# Editing a nanobody against a Protofrankia acyl carrier protein

A tryptophan on one helix, followed by a glutamate, marked the binding site on this acyl carrier protein from Protofrankia. All structures and outcomes here came from computational prediction and may not match real binding.

Target: QPTNPVRPAPAEPAEQRPDAERAADVRAEIQRHTGDERRRVIAKHLVETVRELLGLRARRVSTSATFAELGLDSLRALELRERIQQLFEVSIPVASIWEHPTIAELSAYLDELL

Starting nanobody: QVQLQESGGGLVQPGGSLRLSCSASGSTSNIFVVGWYRQALGKQRELVANIVGGRKIHYIDSVKGRFTISRDNAKNMVYLQMNSLKPEDTAVYFCNAILLDPYDENKVYQYWGQGTQVTVSS

Modelled complex:
């Protein structure tokens, strides 16, 4: 977990916490884990991202269902890819979303890249 | 540009079988995903099965063991063999293709056929 002594208290405005700072927090969280726990942390962030894209509130998101089964059309799959690249600070081909079409499979792929 | 045309739909009794065909024409060498979707009256279109990269096949749970997707590259055909049909399978079935842009890995193109009606009713 990165320590940032200048980081504001919990009410930090969203515009003053740019995507790069959020990405650093996610990277630090991932780096605190290994093996299966590391993949679970990646999957947690993917679940949150998919939930946001589909407008699912607290509904359970299956990590073994394909993105198409979850209702993610091709346009939203491109958006998912962009959000993944920003959040995990990686570059992945758009084809990756179809080659690893579940949260579980995509998490394993991302774990290998990080 | 790819054009997709479905055929093989029809009326069948529960327990029966149908084979859907999808003819692909045009610039078919860049097709990355082919698949079948269905849309029942009053519902959103849903995936049935697809083939990714010519090798990875996925089926939704409700059709596993009953439906088989296949592709004949020499004929540019995609098939959906549907066995043990149930009234719940009644829908318009659409062929779908996703092509990768050969020069921009950030772009894909999606094409749909016009659909073929499958009705399972006694």
């Amino acid at each position: 977990q990165p320590t940032n002594p200048v980081r504001p208290a919990p009410a930090e405005p969203a515009e003053q916490r740019p995507d790069a700072e959020r990405a650093a927090d996610v990277r630090a969280e991932i780096q605190r884990h290994t093996g299966d726990e590391r993949r679970r942390v990646i999957a947690k962030h993917l679940v949150e991202t998919v939930r946001e894209l589909l407008g699912l509130r607290a509904r359970r998101v299956s990590t073994s269902a394909t993105f198409a089964e979850l209702g993610l059309d091709s346009l939203r799959a491109l958006e998912l890819r962009e959000r993944i690249q920003q959040l995990f600070e990686v570059s992945i081909p758009v084809a990756s979303i179809w080659e690893h079409p579940t949260i579980a499979e995509l998490s394993a792929y991302l774990d290998e890249l990080l | 540009q790819v054009q997709l045309q479905e055929s093989g739909g029809g009326l069948v009794q529960p327990g029966g079988s149908l084979r859907l065909s999808c003819s692909a024409s045009g610039s078919t060498s860049n097709i990355f995903v082919v698949g079948w979707y269905r849309q029942a009256l009053g519902k959103q279109r849903e995936l049935v099965a697809n083939i990714v990269g010519g090798r990875k096949i996925h089926y939704i749970d409700s059709v596993k063991g009953r439906f088989t997707i296949s592709r004949d590259n020499a004929k540019n055909m995609v098939y959906l063999q549907m066995n043990s049909l149930k009234p719940e399978d009644t829908a318009v079935y659409f062929c779908n293709a996703i092509l990768l842009d050969p020069y921009d890995e950030n772009k894909v193109y999606q094409y749909w056929g016009q659909g073929t009606q499958v009705t399972v009713s006694s």

Numbering is sequential along each chain, not by antibody convention. The nanobody's Phe32, Val33, Val52, Ile98 and Val108 surrounded the target's Trp98. Every edit was made to the nanobody, beginning with the starting design as the current lead.

## Step 1: Met32 and Asn56

Modeling suggested that methionine in place of Phe32 (CDR1), with asparagine in place of Lys56 (CDR2), loosened binding. Phe32 had rested against the target's Ala95, Trp98 and Glu99, while Lys56 bonded to its Glu99 backbone and Glu105. No reliable pose emerged, perhaps because the ring and charge were gone. The current lead stayed.

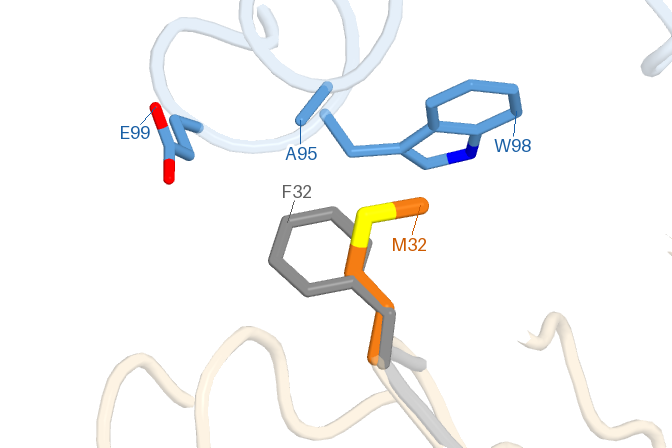
Methionine (orange) in place of Phe32 (gray), overlaid on the earlier pose beside target Ala95, Trp98 and Glu99 (blue). The close-ups each come from a single predicted structure, whose polar contacts are dashed; the description keeps to bonds found in a majority of the models.

## Step 2: Asp105 and Glu106

Aspartate in place of Glu105 and glutamate in place of Asn106, both in CDR3, improved predicted binding. The nanobody's Glu105 had only grazed the target's Arg81 and Val94. The shorter aspartate formed a salt bridge with Arg81 and hydrogen-bonded to the Val94 backbone. Glu106 replaced a hydrogen bond to Arg81 with a salt bridge. Both edits entered the current lead.

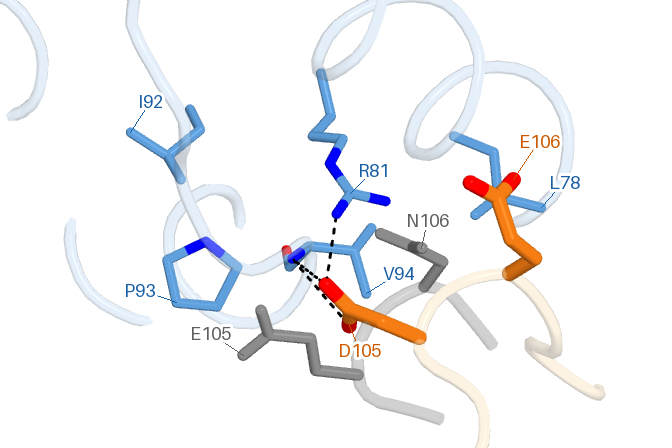
Aspartate and glutamate in place of Glu105 and Asn106, near target Arg81 and Val94.

## Step 3: Arg56 and Leu105

With arginine in place of Lys56 and leucine in place of Asp105, predicted binding fell sharply. The model could not place this variant confidently, and it was dropped. Arginine retained the positive charge, but leucine could not reproduce aspartate's bonds to the target's Arg81 and Val94.

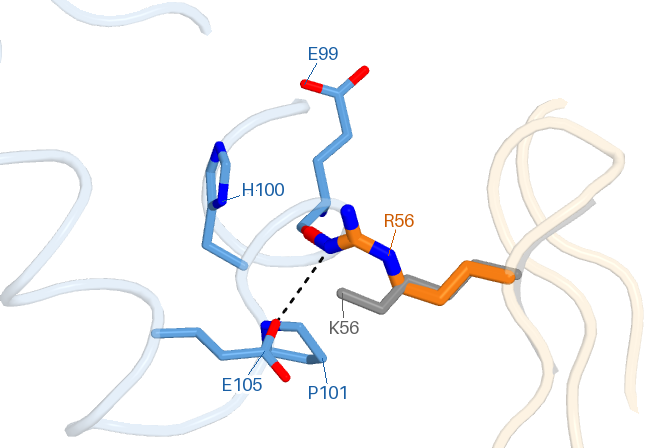
Arginine in place of Lys56, near target Glu99 and Glu105.

## Step 4: Arg56 and Asn105

The modeled complex suggested that arginine in place of Lys56, with asparagine in place of Asp105, greatly loosened binding. Arg56 preserved lysine's bonds, whereas neutral Asn105 lost the target's Arg81 and merely brushed Pro93 and Val94. The nanobody's His58 also released the target's Glu69. The missing charge seemed the likelier cause, and neither edit was kept.

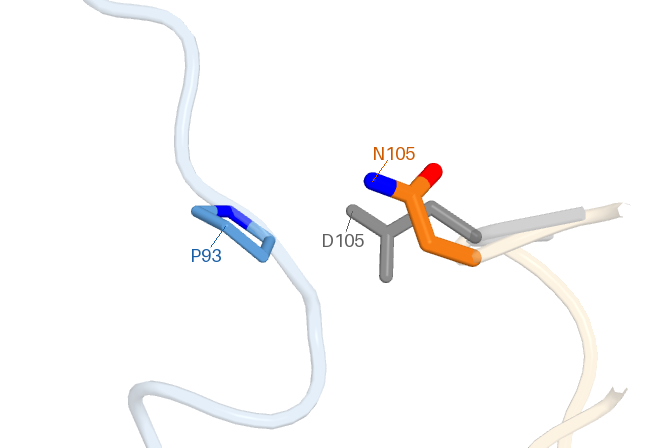
Asparagine in place of Asp105 near target Pro93, with the old binder overlaid on the new pose.

## Step 5: Asn32 and Phe100

Asparagine in place of Phe32 and phenylalanine in place of Leu100 (CDR3) severely reduced predicted binding. Both original side chains had covered the target's Ala95. A small polar group and a bulky ring may have fitted poorly there, but no dependable pose was available to check. The current lead stood.

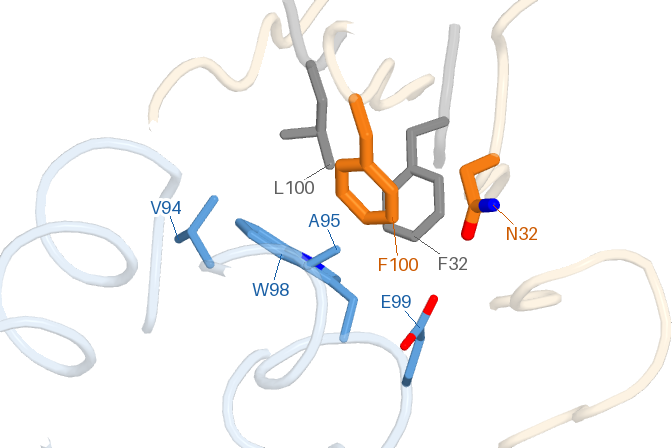
Asparagine and phenylalanine in place of Phe32 and Leu100, near target Ala95 and Trp98.

## Step 6: Arg52 and Tyr105

For arginine in place of Val52 (CDR2) and tyrosine in place of Asp105, expected binding went far down. Val52 had nestled against the target's Trp98 and Glu99. Arginine may have crowded that spot, while tyrosine removed the charge facing Arg81. The pose was uncertain, and the pair was discarded.

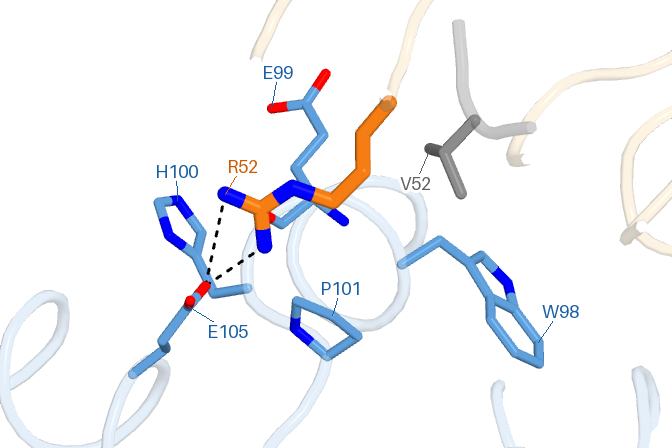
Arginine in place of Val52, near target Trp98 and Glu99.

## Step 7: Ala33 and Leu108

Modeling indicated that alanine in place of Val33 (CDR1), with leucine in place of Val108 (CDR3), loosened binding drastically. Val33 had touched the target's Trp98, and Val108 its Ser74, Leu78 and Val94. Both edits stayed nonpolar yet gave no trustworthy pose, hinting that size mattered. Both valines remained.

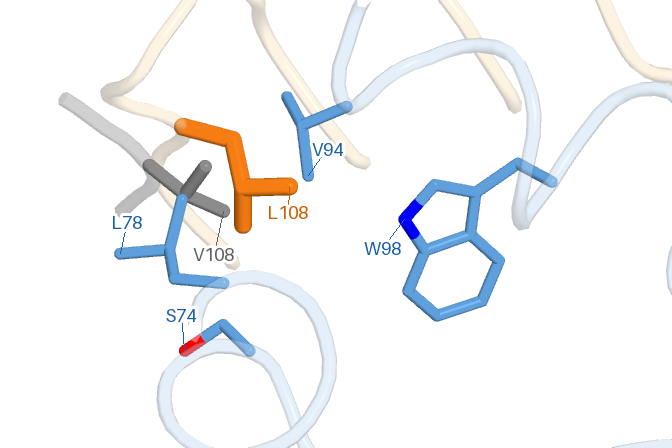
Leucine in place of Val108, near target Ser74, Leu78, Val94 and Trp98.

## Step 8: Val32, Lys100 and Asp106

Valine in place of Phe32, lysine in place of Leu100 and aspartate in place of Glu106 reduced predicted binding. Lys100 traded packing on the target's Ala95 for a salt bridge with Glu99, and Asp106 still paired with Arg81. However, Val32 no longer reached Ala95 or Trp98, and the nanobody's Val52 also left Trp98. The new bridge apparently could not offset the lost packing, and the current lead held.

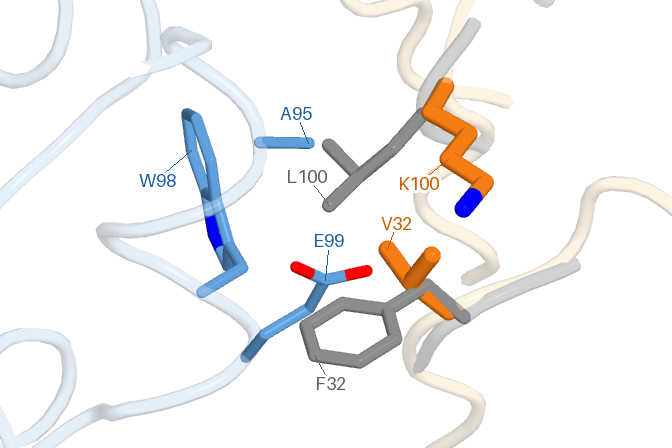
Valine and lysine in place of Phe32 and Leu100 near target Ala95, Trp98 and Glu99, with the old binder overlaid on the new pose.

## Step 9: Tyr56 and Asn105

With tyrosine in place of Lys56 and asparagine in place of Asp105, computed binding dropped steeply. Removing the charges that paired with the target's Glu105 and Arg81 plausibly explained why no convincing pose formed. Neither edit advanced.

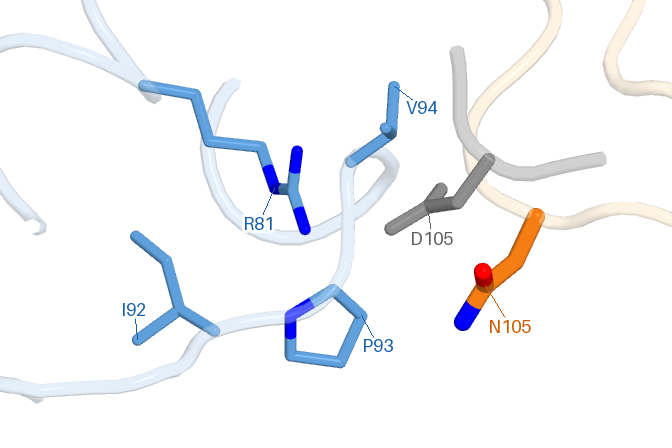
Asparagine in place of Asp105, near target Arg81 and Val94.

## Step 10: Met34, Arg53 and Glu110

The model suggested that methionine in place of Val34 (CDR1), arginine in place of Gly53 (CDR2) and glutamate in place of Gln110 (CDR3) tightened binding. Arg53 bridged to the target's Glu99, where glycine had made no lasting contact. Gln110 had by now only skimmed the target's Asp73 and Ser74, but glutamate hydrogen-bonded to Ser74's backbone and side chain. Position 34 made no stable contact either way. All three joined the current lead, their individual contributions unresolved.

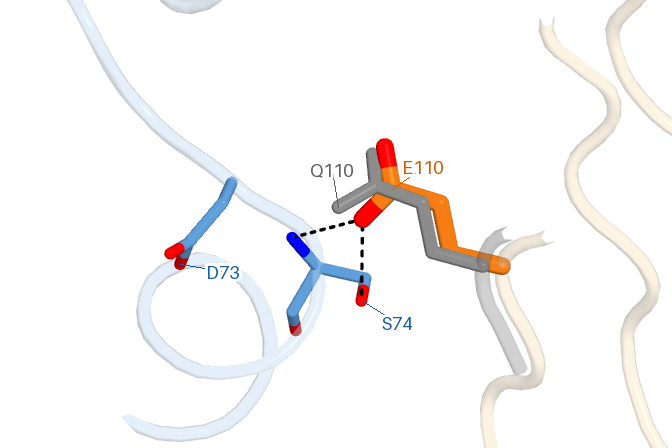
Glutamate in place of Gln110, near target Asp73 and Ser74.

## Step 11: Ile33, His53 and Thr98

Isoleucine in place of Val33, histidine in place of Arg53 and threonine in place of Ile98 (CDR3) greatly reduced expected binding. The edits altered nonpolar neighbors of the target's Trp98 and probably broke the salt bridge to Glu99. No credible pose resulted, and none was retained.

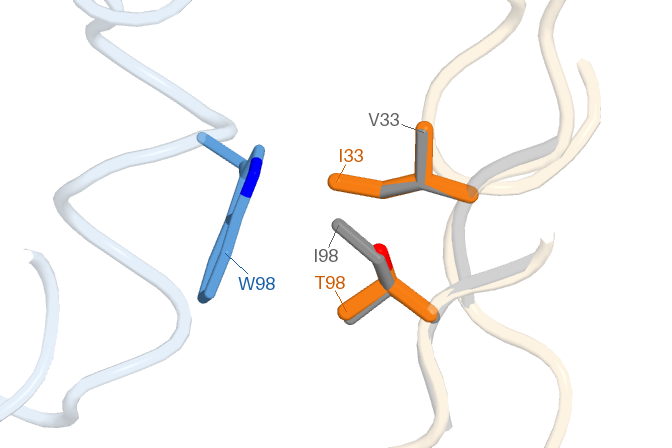
Isoleucine and threonine in place of Val33 and Ile98, overlaid on the earlier pose beside target Trp98.

## Step 12: Leu28 and Asn106

With leucine in place of Thr28 (CDR1) and asparagine in place of Glu106, predicted binding went up. Glu106 had come to lie near the target's Glu82, a like charge. Restoring asparagine probably relieved that repulsion while hydrogen-bonding to Arg81, which hinted that Asp105 had driven step 2. Contacts revealed no role for position 28. Both edits entered the current lead.

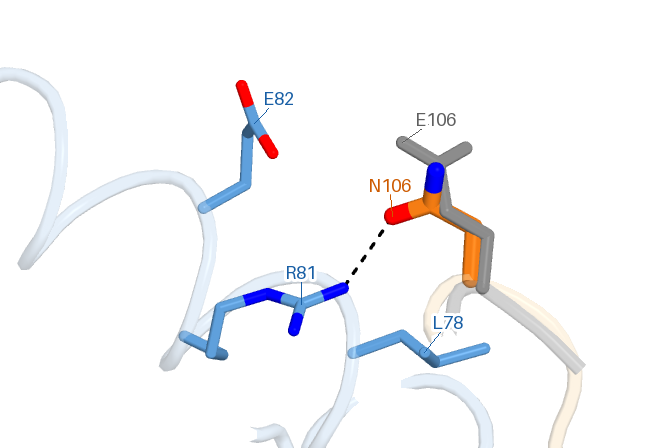
Asparagine in place of Glu106, near target Arg81 and Glu82.

## Step 13: Phe56 and Glu105

The modeled complex suggested that phenylalanine in place of Lys56, with glutamate in place of Asp105, loosened binding substantially. Phe56 lost lysine's hold on the target's Glu99, Pro101 and Glu105. The nanobody's Glu105 touched only the target's Pro93, so charge alone seemed insufficient. The pose shifted, bringing the nanobody's Asp61 near the target's similarly charged Glu69. The pair was dropped.

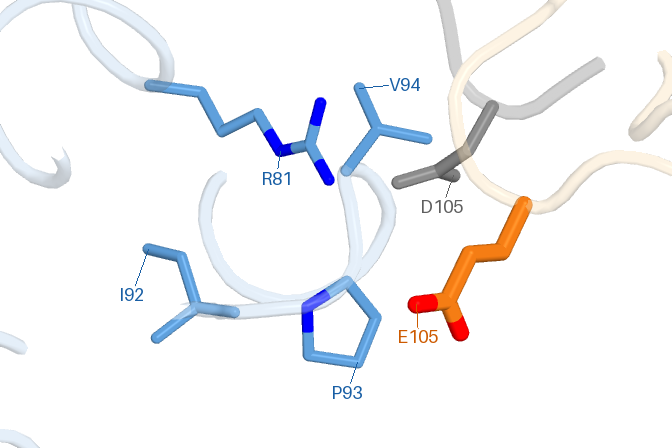
Glutamate in place of Asp105, near target Arg81, Pro93 and Val94.

## Step 14: Pro56 and Arg110

Proline in place of Lys56 and arginine in place of Glu110 cut predicted binding sharply. Proline could not bridge to the target's Glu105, and arginine was likely a poor substitute for the carboxylate accepting hydrogen bonds from Ser74. The model settled on no firm pose, and the current lead stayed.

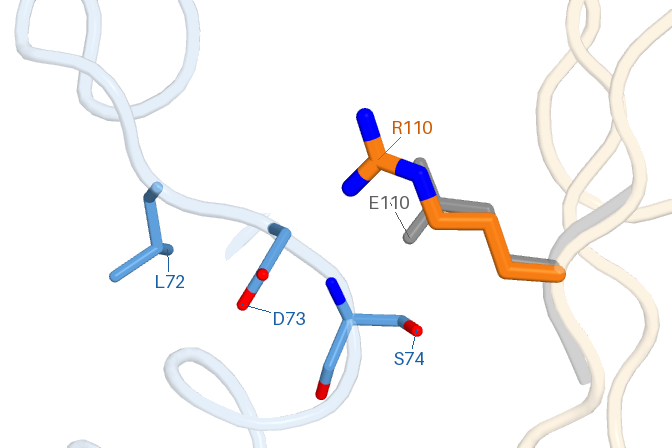
Arginine in place of Glu110, overlaid on the earlier pose beside target Asp73 and Ser74.

## Step 15: Leu53, Tyr58 and Pro105

For leucine in place of Arg53, tyrosine in place of His58 (CDR2) and proline in place of Asp105, computed binding went far down. Tyr58 exchanged a hydrogen bond to the target's Glu69 for one to its Glu105. Leu53 lost Glu99, and Pro105 gave up Arg81 and the Val94 backbone. Those losses probably dominated, and the edits were discarded.

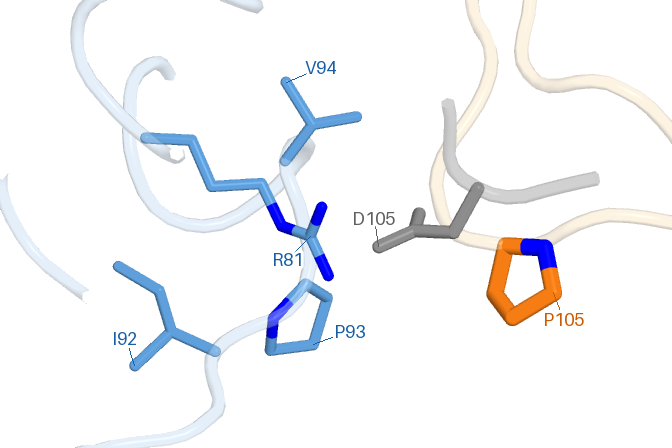
Proline in place of Asp105, near target Arg81, Pro93 and Val94.

## Step 16: His53, Ile105 and Arg110

Modeling suggested that histidine in place of Arg53, isoleucine in place of Asp105 and arginine in place of Glu110 greatly loosened binding. These edits replaced the charged partners of the target's Glu99, Arg81 and Ser74 at once, perhaps explaining the unresolved pose. None was kept.

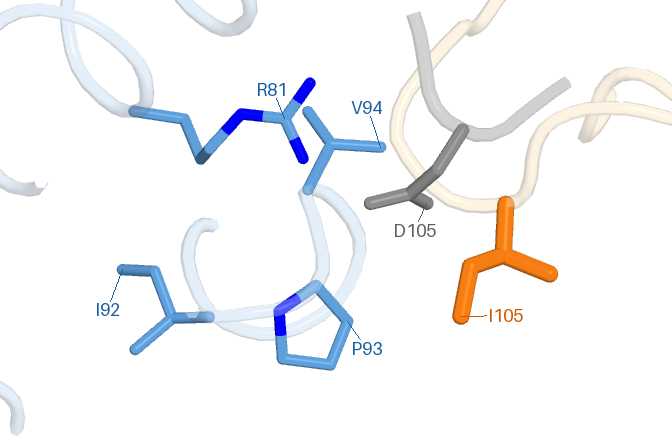
Isoleucine in place of Asp105, overlaid on the earlier pose beside target Arg81 and Val94.

## The resulting design

The best design came from step 12 and differed from the start by Leu28, Met34, Arg53, Asp105 and Glu110. It was predicted to bind far better, through a confidently modeled interface.

Final nanobody: QVQLQESGGGLVQPGGSLRLSCSASGSLSNIFVMGWYRQALGKQRELVANIVRGRKIHYIDSVKGRFTISRDNAKNMVYLQMNSLKPEDTAVYFCNAILLDPYDDNKVYEYWGQGTQVTVSS

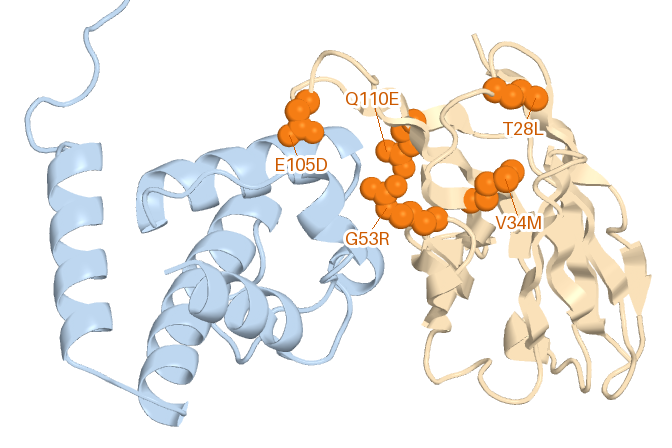
The final complex, with the target pale blue, the nanobody pale orange and changed side chains as orange spheres.

## What this target wants from a binder

The predictions favored a snug nonpolar cluster around the target's Trp98 and Ala95, built from the nanobody's Phe32, Val33, Val52, Ile98, Leu100 and Val108. Around it, they favored positive Arg53 and Lys56 facing the target's Glu99 and Glu105, a short acidic Asp105 engaging its Arg81 and Val94 backbone, and Glu110 accepting hydrogen bonds from its Ser74. The nanobody's His58 and framework Leu47 and Ile60 covered the target's patch around Ala68 and Glu69.

The predictions disfavored resizing the nonpolar cluster, removing the positive charges, or lengthening or neutralizing Asp105. Near the target's Glu82, neutral Asn106 appeared preferable to an acid. Because edits always came in groups, each single-position preference remained an inference.